Side-chain substitutions in a minibinder against an ArsR family regulator

The target is an ArsR family transcriptional regulator from Herpetosiphonaceae, or possibly one domain of it: MTGIIELIAQTTGCCAPASAGLNETEAEAISADFQVFAHPVRVQLLTLLTNSTDDVCVCDLEAAVAVKQPTVSYHLKLLREAGLVSCERRGPWAYYRVERERLASLKARINRHLDTWNR

The starting design is a minibinder of 67 residues: GSSSSEEDIKEMKDFVEDFIRNNDDEELREKAREYLEDFKEAKRDDPRIDLEGFKEAMMEEIEELAG

Predicted complex (target, then binder):
């Protein structure tokens, strides 16, 4: 029945109740938001950064986790690419800070979605 | 997308070896070797480590060192 999908599209204008669920594109977008947090090292780094009143030297971030410097750099890059942290070089050292408006926006998107899992 | 850890490790090795062949700065070569060795350990310990992200982290640090 190679044409069954094509036949359905031709013979029905039926609207599935799309408001009850997510399409694939929407599901991928929210999944990506969750994935930003979905690693123990990233949770540790974000927690340290959000609890700090000042920018944090990369050396202190590396000392706070049990992985080696290239793996720390990898996780910091993922956080930076997501817009949650930024980096500034001061002499030989990189200093990191959390982007609080960007973090708030991410949290708002996640919370809006989680609220749909409630009545 | 993740693939088998062995396949990803081979690809990282090829990437680093290609970088070393095309770059004559020994400090940058040594940094690339550090990334390869750590990727092997990290990927064996945690399959969630993404190959493309690790390559990009390496190149960003190398560009920073070269600048």
């Amino acid at each position: 029945m190679t044409g069954i999908i094509e036949l359905i599209a031709q013979t029905t204008g039926c609207c599935a109740p799309a408001s009850a669920g997510l399409n694939e594109t929407e599901a991928e977008a929210i999944s990506a938001d969750f994935q930003v947090f979905a690693h123990p090292v990233r949770v540790q780094l974000l927690t340290l950064l959000t609890n700090s009143t000042d920018d944090v030297c990369v050396c202190d971030l590396e000392a706070a986790v049990a992985v080696k410097q290239p793996t720390v750099s990898y996780h910091l890059k993922l956080l930076r690419e997501a817009g949650l942290v930024s980096c500034e070089r001061r002499g030989p050292w990189a200093y990191y800070r959390v982007e609080r408006e960007r973090l708030a926006s991410l949290k708002a998107r996640i919370n809006r979605h989680l609220d749909t899992w409630n009545r | 997308g993740s693939s088998s850890s062995e396949e990803d490790i081979k690809e990282m090795k090829d990437f680093v070896e290609d970088f070393i062949r095309n770059n004559d700065d020994e400090e940058l070569r040594e940094k690339a070797r550090e990334y390869l060795e750590d990727f092997k350990e990290a990927k064996r310990d945690d399959p969630r480590i993404d190959l493309e992200g690790f390559k990009e982290a390496m190149m960003e640090e190398i560009e920073e060192l070269a600048g």

The site centers on a target helix running from Gln69 to Glu81. There, Pro70, Thr71 and Tyr74 offer a surface to pack against, while the target's Lys68, Lys77, Arg80 and Arg89 supply positive charge and His39 contributes from a separate loop. The binder meets this site with its second and third helices and the loop between them.

All structures and binding outcomes here are predictions from modeling, with nothing measured. Each trial makes substitutions in the best binder so far, called the template.

Trial 1 makes D46S+I49F+D50L, and predicted binding is far weaker. All three positions lie in the binder's connecting loop, where Asp46 hydrogen bonds to the target's His39, and Ile49 and Asp50 rest against the target's Tyr74. The variant cannot be placed reliably on the target. Trading two acids away while adding hydrophobic bulk may disturb the loop, but no single substitution can be blamed.

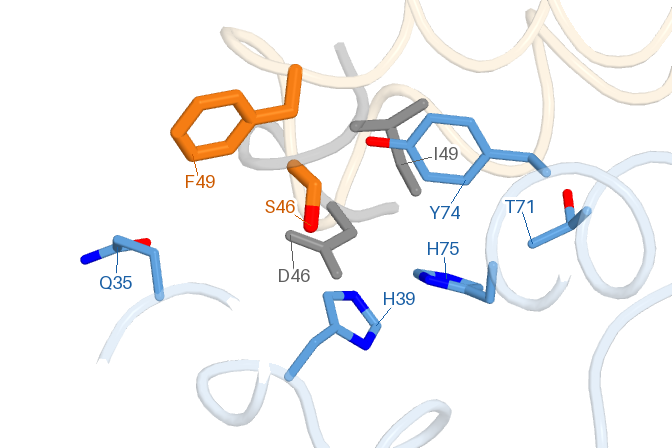
I49F and D46S, laid onto the template's pose near target Gln35, His39, Thr71, Tyr74 and His75, with old side chains gray, new ones orange and target residues blue. Throughout, dashed lines are the polar contacts of just the one model drawn; the text follows the consensus of the predictions, so the two can differ.

Trial 2, D46N+I49W, has a large negative predicted effect. Asparagine keeps the shape of the binder's Asp46 without its charge, and tryptophan needs much more room than isoleucine beside the target's Tyr74. Either could matter, and the modeled complex is too uncertain to separate them.

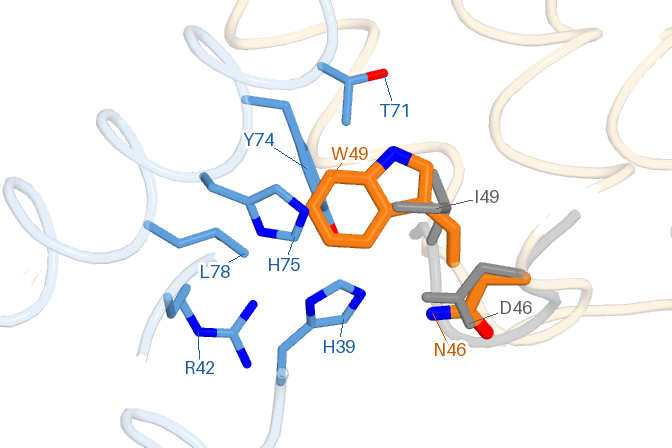
I49W and D46N, overlaid on the template's pose near target residues including His39 and Tyr74.

With K31R+E41W+E64K in trial 3, predicted binding is much weaker. In the template, binder Lys31 hydrogen bonds to target Gln69, while binder Glu41 and Glu64 form salt bridges with target Lys68 and Arg89. No dependable arrangement emerges for the variant, plausibly because both acids are gone and a lysine would now face an arginine.

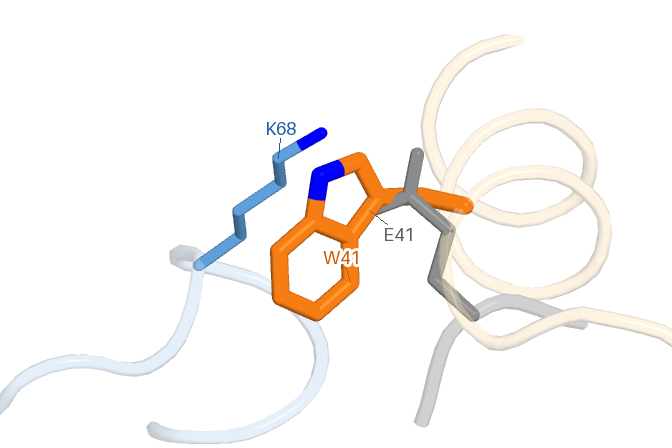
E41W, placed on the template's pose beside target Lys68.

Trial 4 tests R48H, which leaves predicted binding about the same, so the template stays. The binder's loop residue Arg48 only grazes the target's Ala38, His39, Pro40 and Tyr74, and histidine makes no lasting contact. There seems to be little interaction here to lose.

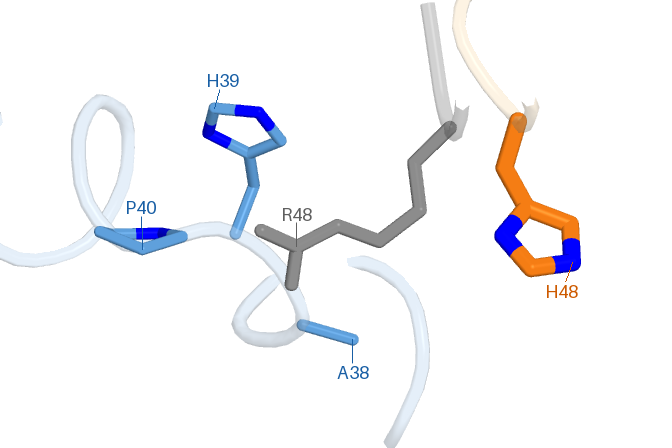
R48H with target Ala38, His39 and Pro40.

In trial 5, the predicted effect of D46E is negative. The binder's aspartate hydrogen bonds to the target's His39, whereas glutamate merely lies against it. Since the charge is unchanged, the likely cause is reach: an extra methylene group can carry a carboxylate past the spot where it bonds well.

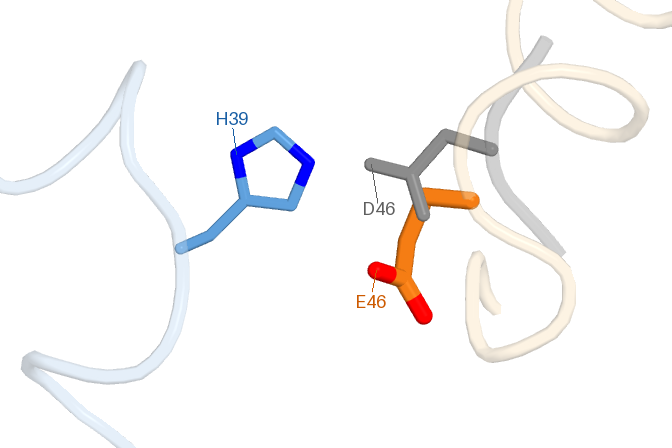
D46E beside target His39.

Trial 6 pairs R48T+L65M, and predicted binding is stronger, making this the new template. In the binder's loop, Thr48 keeps only a glancing contact with the target's Tyr74. Position 65, on the third helix, has no persistent target contact as either leucine or methionine. The contacts do not explain the gain or show which substitution supplies it.

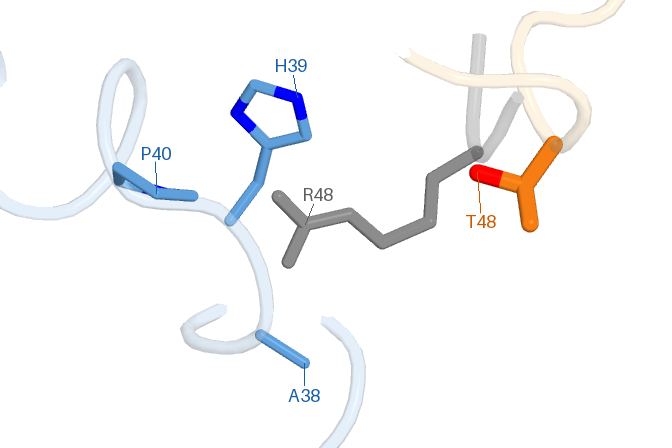
R48T with target Ala38, His39 and Pro40.

Trial 7 introduces D46R+F54L+E61R, with a strongly negative predicted effect. The binder's Phe54 sits against the target's Pro70, Thr71 and Tyr74, while binder Asp46 and Glu61 hydrogen bond to target His39 and Gln69. The variant finds no convincing placement. A smaller central side chain and two arginines facing an already positive site could all contribute.

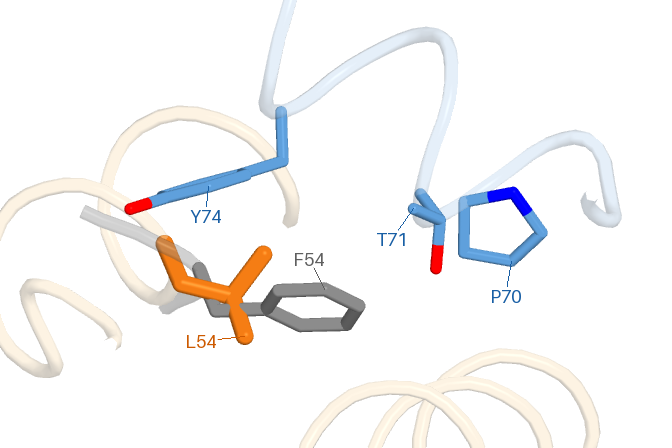
F54L, laid onto the template's pose with target Pro70, Thr71 and Tyr74.

K31L+E60K, in trial 8, makes predicted binding far weaker. Leucine cannot replace the hydrogen bond from binder Lys31 to target Gln69. Binder Glu60 lies along target Lys77 and pairs with target Arg80, so a lysine there would probably be repelled, though the variant's own contacts are uncertain.

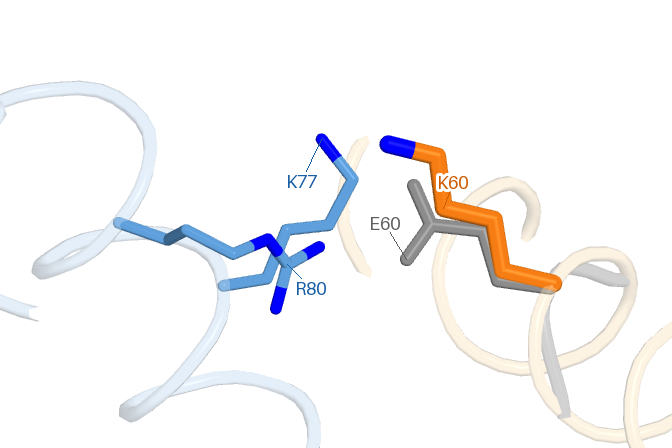
E60K, overlaid on the template's pose near target Lys77 and Arg80.

For trial 9, K31A+Y35D, the predicted effect is large and negative. On the binder's second helix, alanine gives up the hydrogen bond to target Gln69, and a small charged group replaces the ring that covers target Pro70. Aromatic rings pack well against proline, so that loss may be costly, but there is no trustworthy complex to confirm it.

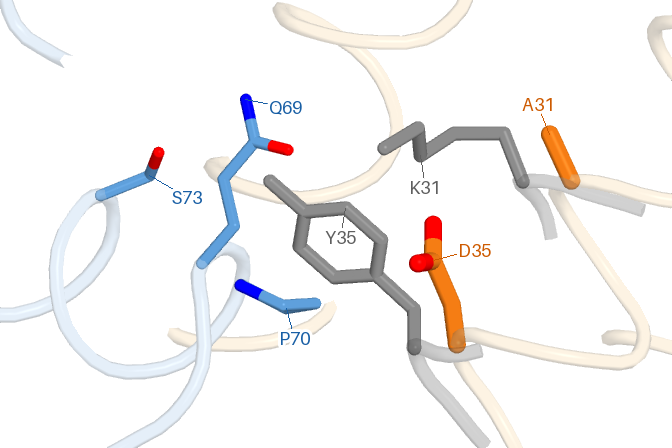
Y35D and K31A with target Gln69, Pro70 and Ser73.

Trial 10 makes D46P alone, and predicted binding is much weaker. The hydrogen bond to the target's His39 disappears, and the new proline holds no stable contact. The binder's neighboring Pro47 comes to rest on His39, evidently without making up the difference. Proline also restricts the backbone, which may reshape the loop.

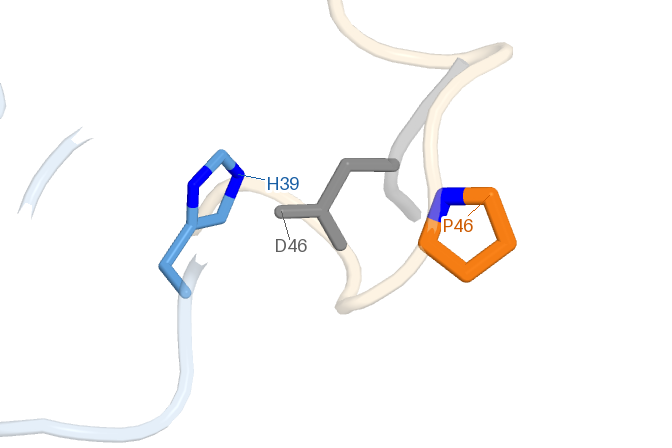
D46P near target His39.

In trial 11, F54M has a strongly negative predicted effect. Methionine is still hydrophobic, yet the binder no longer settles reliably on the site. Because this substitution stands alone, it suggests that the target's Pro70, Thr71 and Tyr74 favor the broad, rigid face of phenylalanine over a flexible chain.

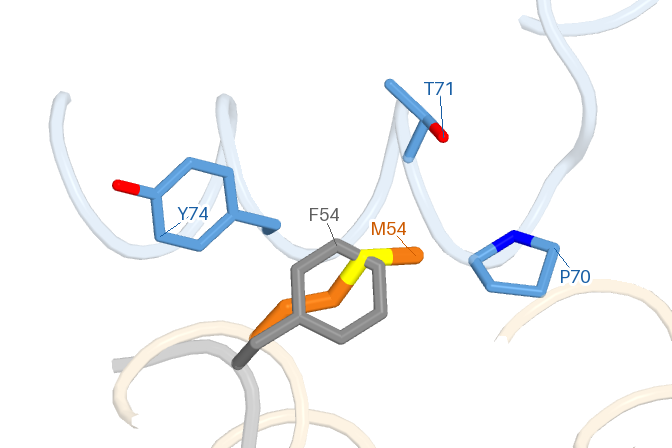
F54M with target Pro70, Thr71 and Tyr74.

Trial 12 combines Y35F+D38N+F54S, and predicted binding comes out far weaker. The binder's Asp38 hydrogen bonds to both the backbone and side chain of target Thr71, a role that neutral asparagine may fill less well. Binder position 35 loses its hydroxyl and position 54 its entire ring. The placement is unresolved, and trial 11 hints that losing the ring could be enough.

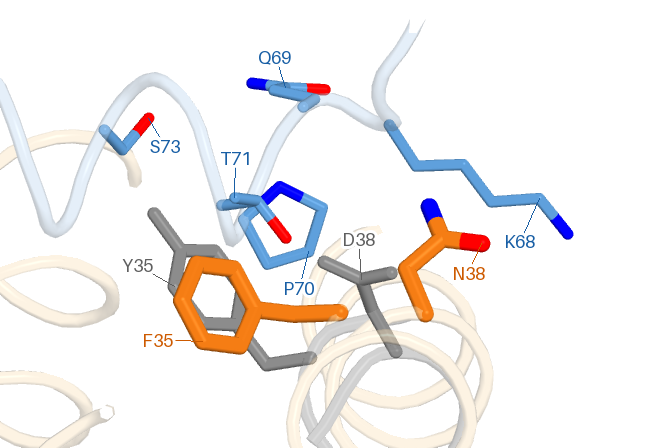
D38N and Y35F with target Lys68, Gln69, Pro70, Thr71 and Ser73.

Trial 13 makes G53Y, and predicted binding is far weaker. Gly53, on the binder's third helix, only brushes the target's Tyr74 and Lys77. With tyrosine there, no reliable complex forms, perhaps because the ring is too large for the gap between the binder and target helices.

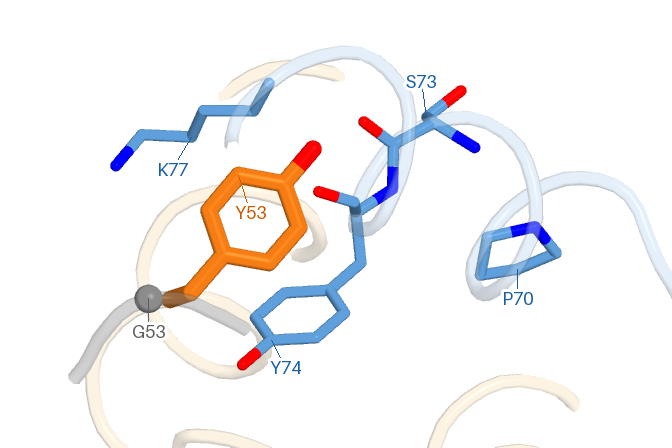
G53Y with target Pro70, Ser73, Tyr74 and Lys77.

The predicted effect of G1S+D24E+Y35F in trial 14 is roughly neutral, and the template is retained. Binder loop positions 1 and 24 make no regular target contact before or after, and binder Phe35 covers target Pro70 as tyrosine does. Elsewhere, binder Glu61 gains a hydrogen bond to target Ser73, while binder Glu64 loses its packing against target Arg89. The hydroxyl at position 35 appears dispensable, so the large loss in trial 12 more likely comes from D38N, F54S or the two together.

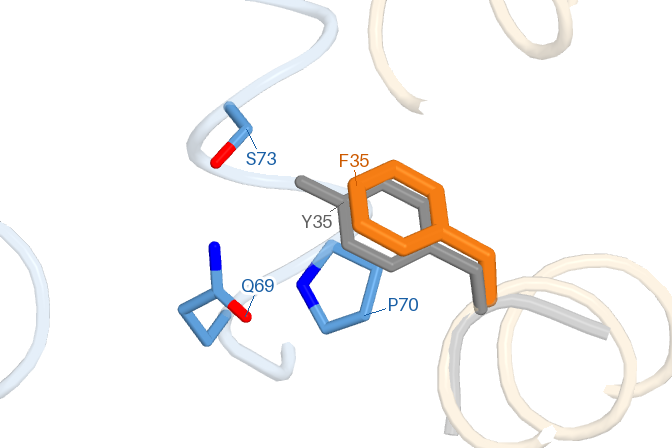
Y35F with target Gln69, Pro70 and Ser73.

Trial 15 makes K31H+E34D+Y35W, and predicted binding is weaker. The binder's Trp35 still covers target Pro70 and also reaches target Ser73. However, binder His31 loses the hydrogen bond to target Gln69, and binder Asp34 loses the contact that glutamate makes with Pro70. The shorter side chains may fall out of reach, although tryptophan could share the blame.

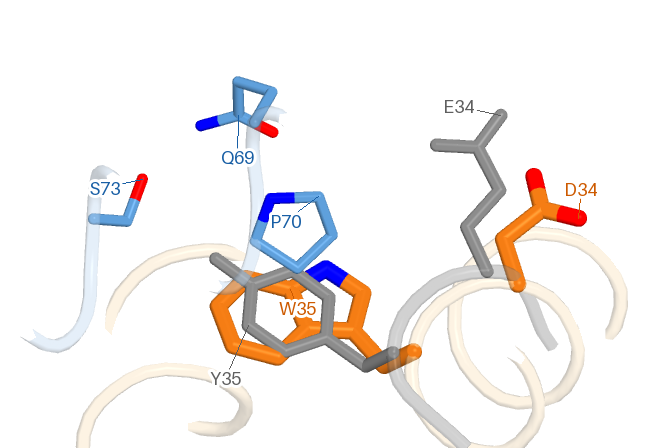
Y35W and E34D with target Gln69, Pro70 and Ser73.

In trial 16, G53V has a positive predicted effect and joins the template. Where glycine hardly meets the target, valine nestles against its Tyr74, Lys77 and Leu78, and binder Glu60 gains a salt bridge to Lys77. Read alongside G53Y, this suggests a small hollow that a compact hydrophobic side chain fills and a large ring overfills.

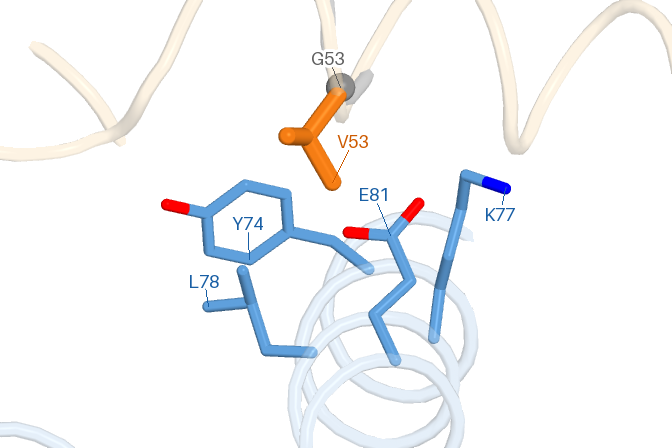
G53V with target Tyr74, Lys77, Leu78 and Glu81.

K40E+A42Q+E61D, in trial 17, gives stronger predicted binding, and all three substitutions are carried forward. The binder's Asp61 hydrogen bonds to target Ser73 as well as Gln69, and binder Gln42 packs against target Thr71, which alanine only skims. Binder position 40 remains without a lasting contact, and binder Glu34 loses its packing against target Pro70. The new contacts are plausible sources of the gain, but neither is tested alone.

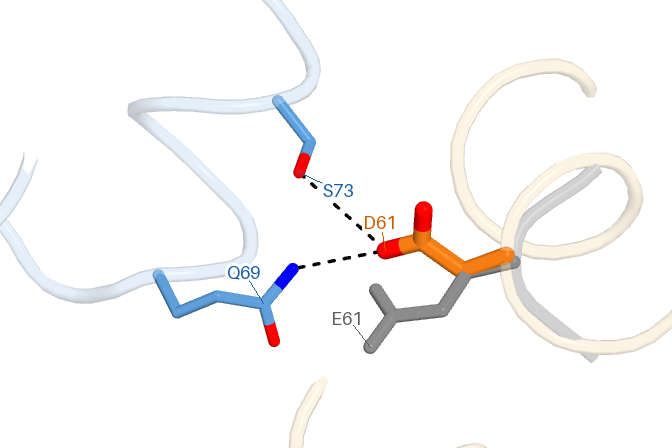
E61D with target Gln69 and Ser73.

Trial 18 tests D61S, and the predicted effect is large and negative. Serine loses the hydrogen bonds to the target's Gln69 and Ser73, keeping just a faint touch on the latter. The binder's third helix seems to shift: its Ala57 and Met58 now meet target Tyr74 and Pro70, while its Glu56 and Glu60 stop packing against target Lys77, and the Glu56 salt bridge breaks. Asp61 may therefore help position the whole helix.

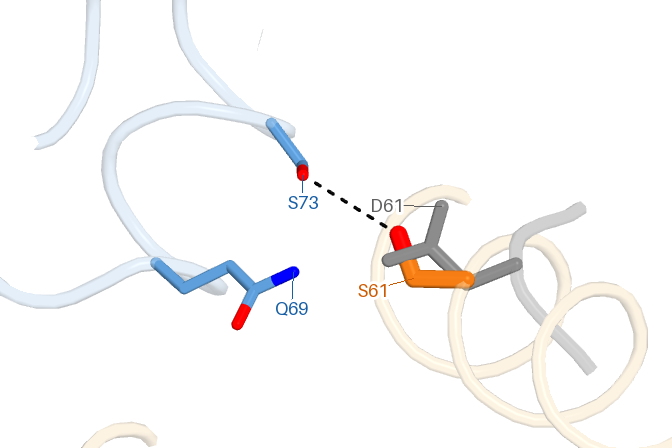
D61S with target Gln69 and Ser73.

The best design overall comes from trial 17 and carries K40E+A42Q+R48T+G53V+E61D+L65M. Its interface is modeled with confidence, and its predicted binding is far stronger than that of the starting design. Its sequence is: GSSSSEEDIKEMKDFVEDFIRNNDDEELREKAREYLEDFEEQKRDDPTIDLEVFKEAMMEDIEEMAG

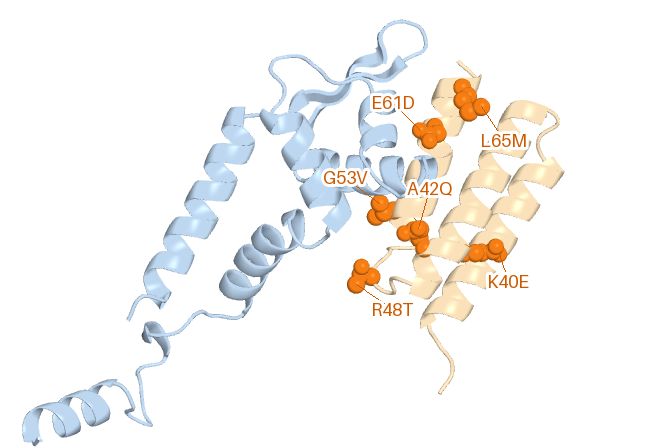
The whole final complex, with the target pale blue, the binder pale orange and the side chains that differ from the start as orange spheres.

Against this target, the predictions favor a closely fitted hydrophobic center. That means phenylalanine at binder position 54 against target Pro70, Thr71 and Tyr74, tyrosine or phenylalanine at 35 over Pro70, and a compact side chain such as valine at 53. The binder's Ile49 and Asp50 complete the packing around target Tyr74.

Around that center, the predictions favor short acidic side chains that accept hydrogen bonds: binder Asp38 for target Thr71, Asp46 for target His39, and Asp61 for target Gln69 and Ser73. Binder Lys31 also bonds to Gln69, and glutamates at binder positions 41, 56, 60 and 64 pair with the target's Lys68, Lys77, Arg80 and Arg89.

The clearest things to avoid in the binder, each predicted to weaken binding on its own, are methionine at 54, tyrosine at 53, glutamate or proline at 46, and serine at 61. The predictions also disfavor aromatic bulk at 49 and positive residues in place of the interface acids, though that evidence comes only from combined substitutions.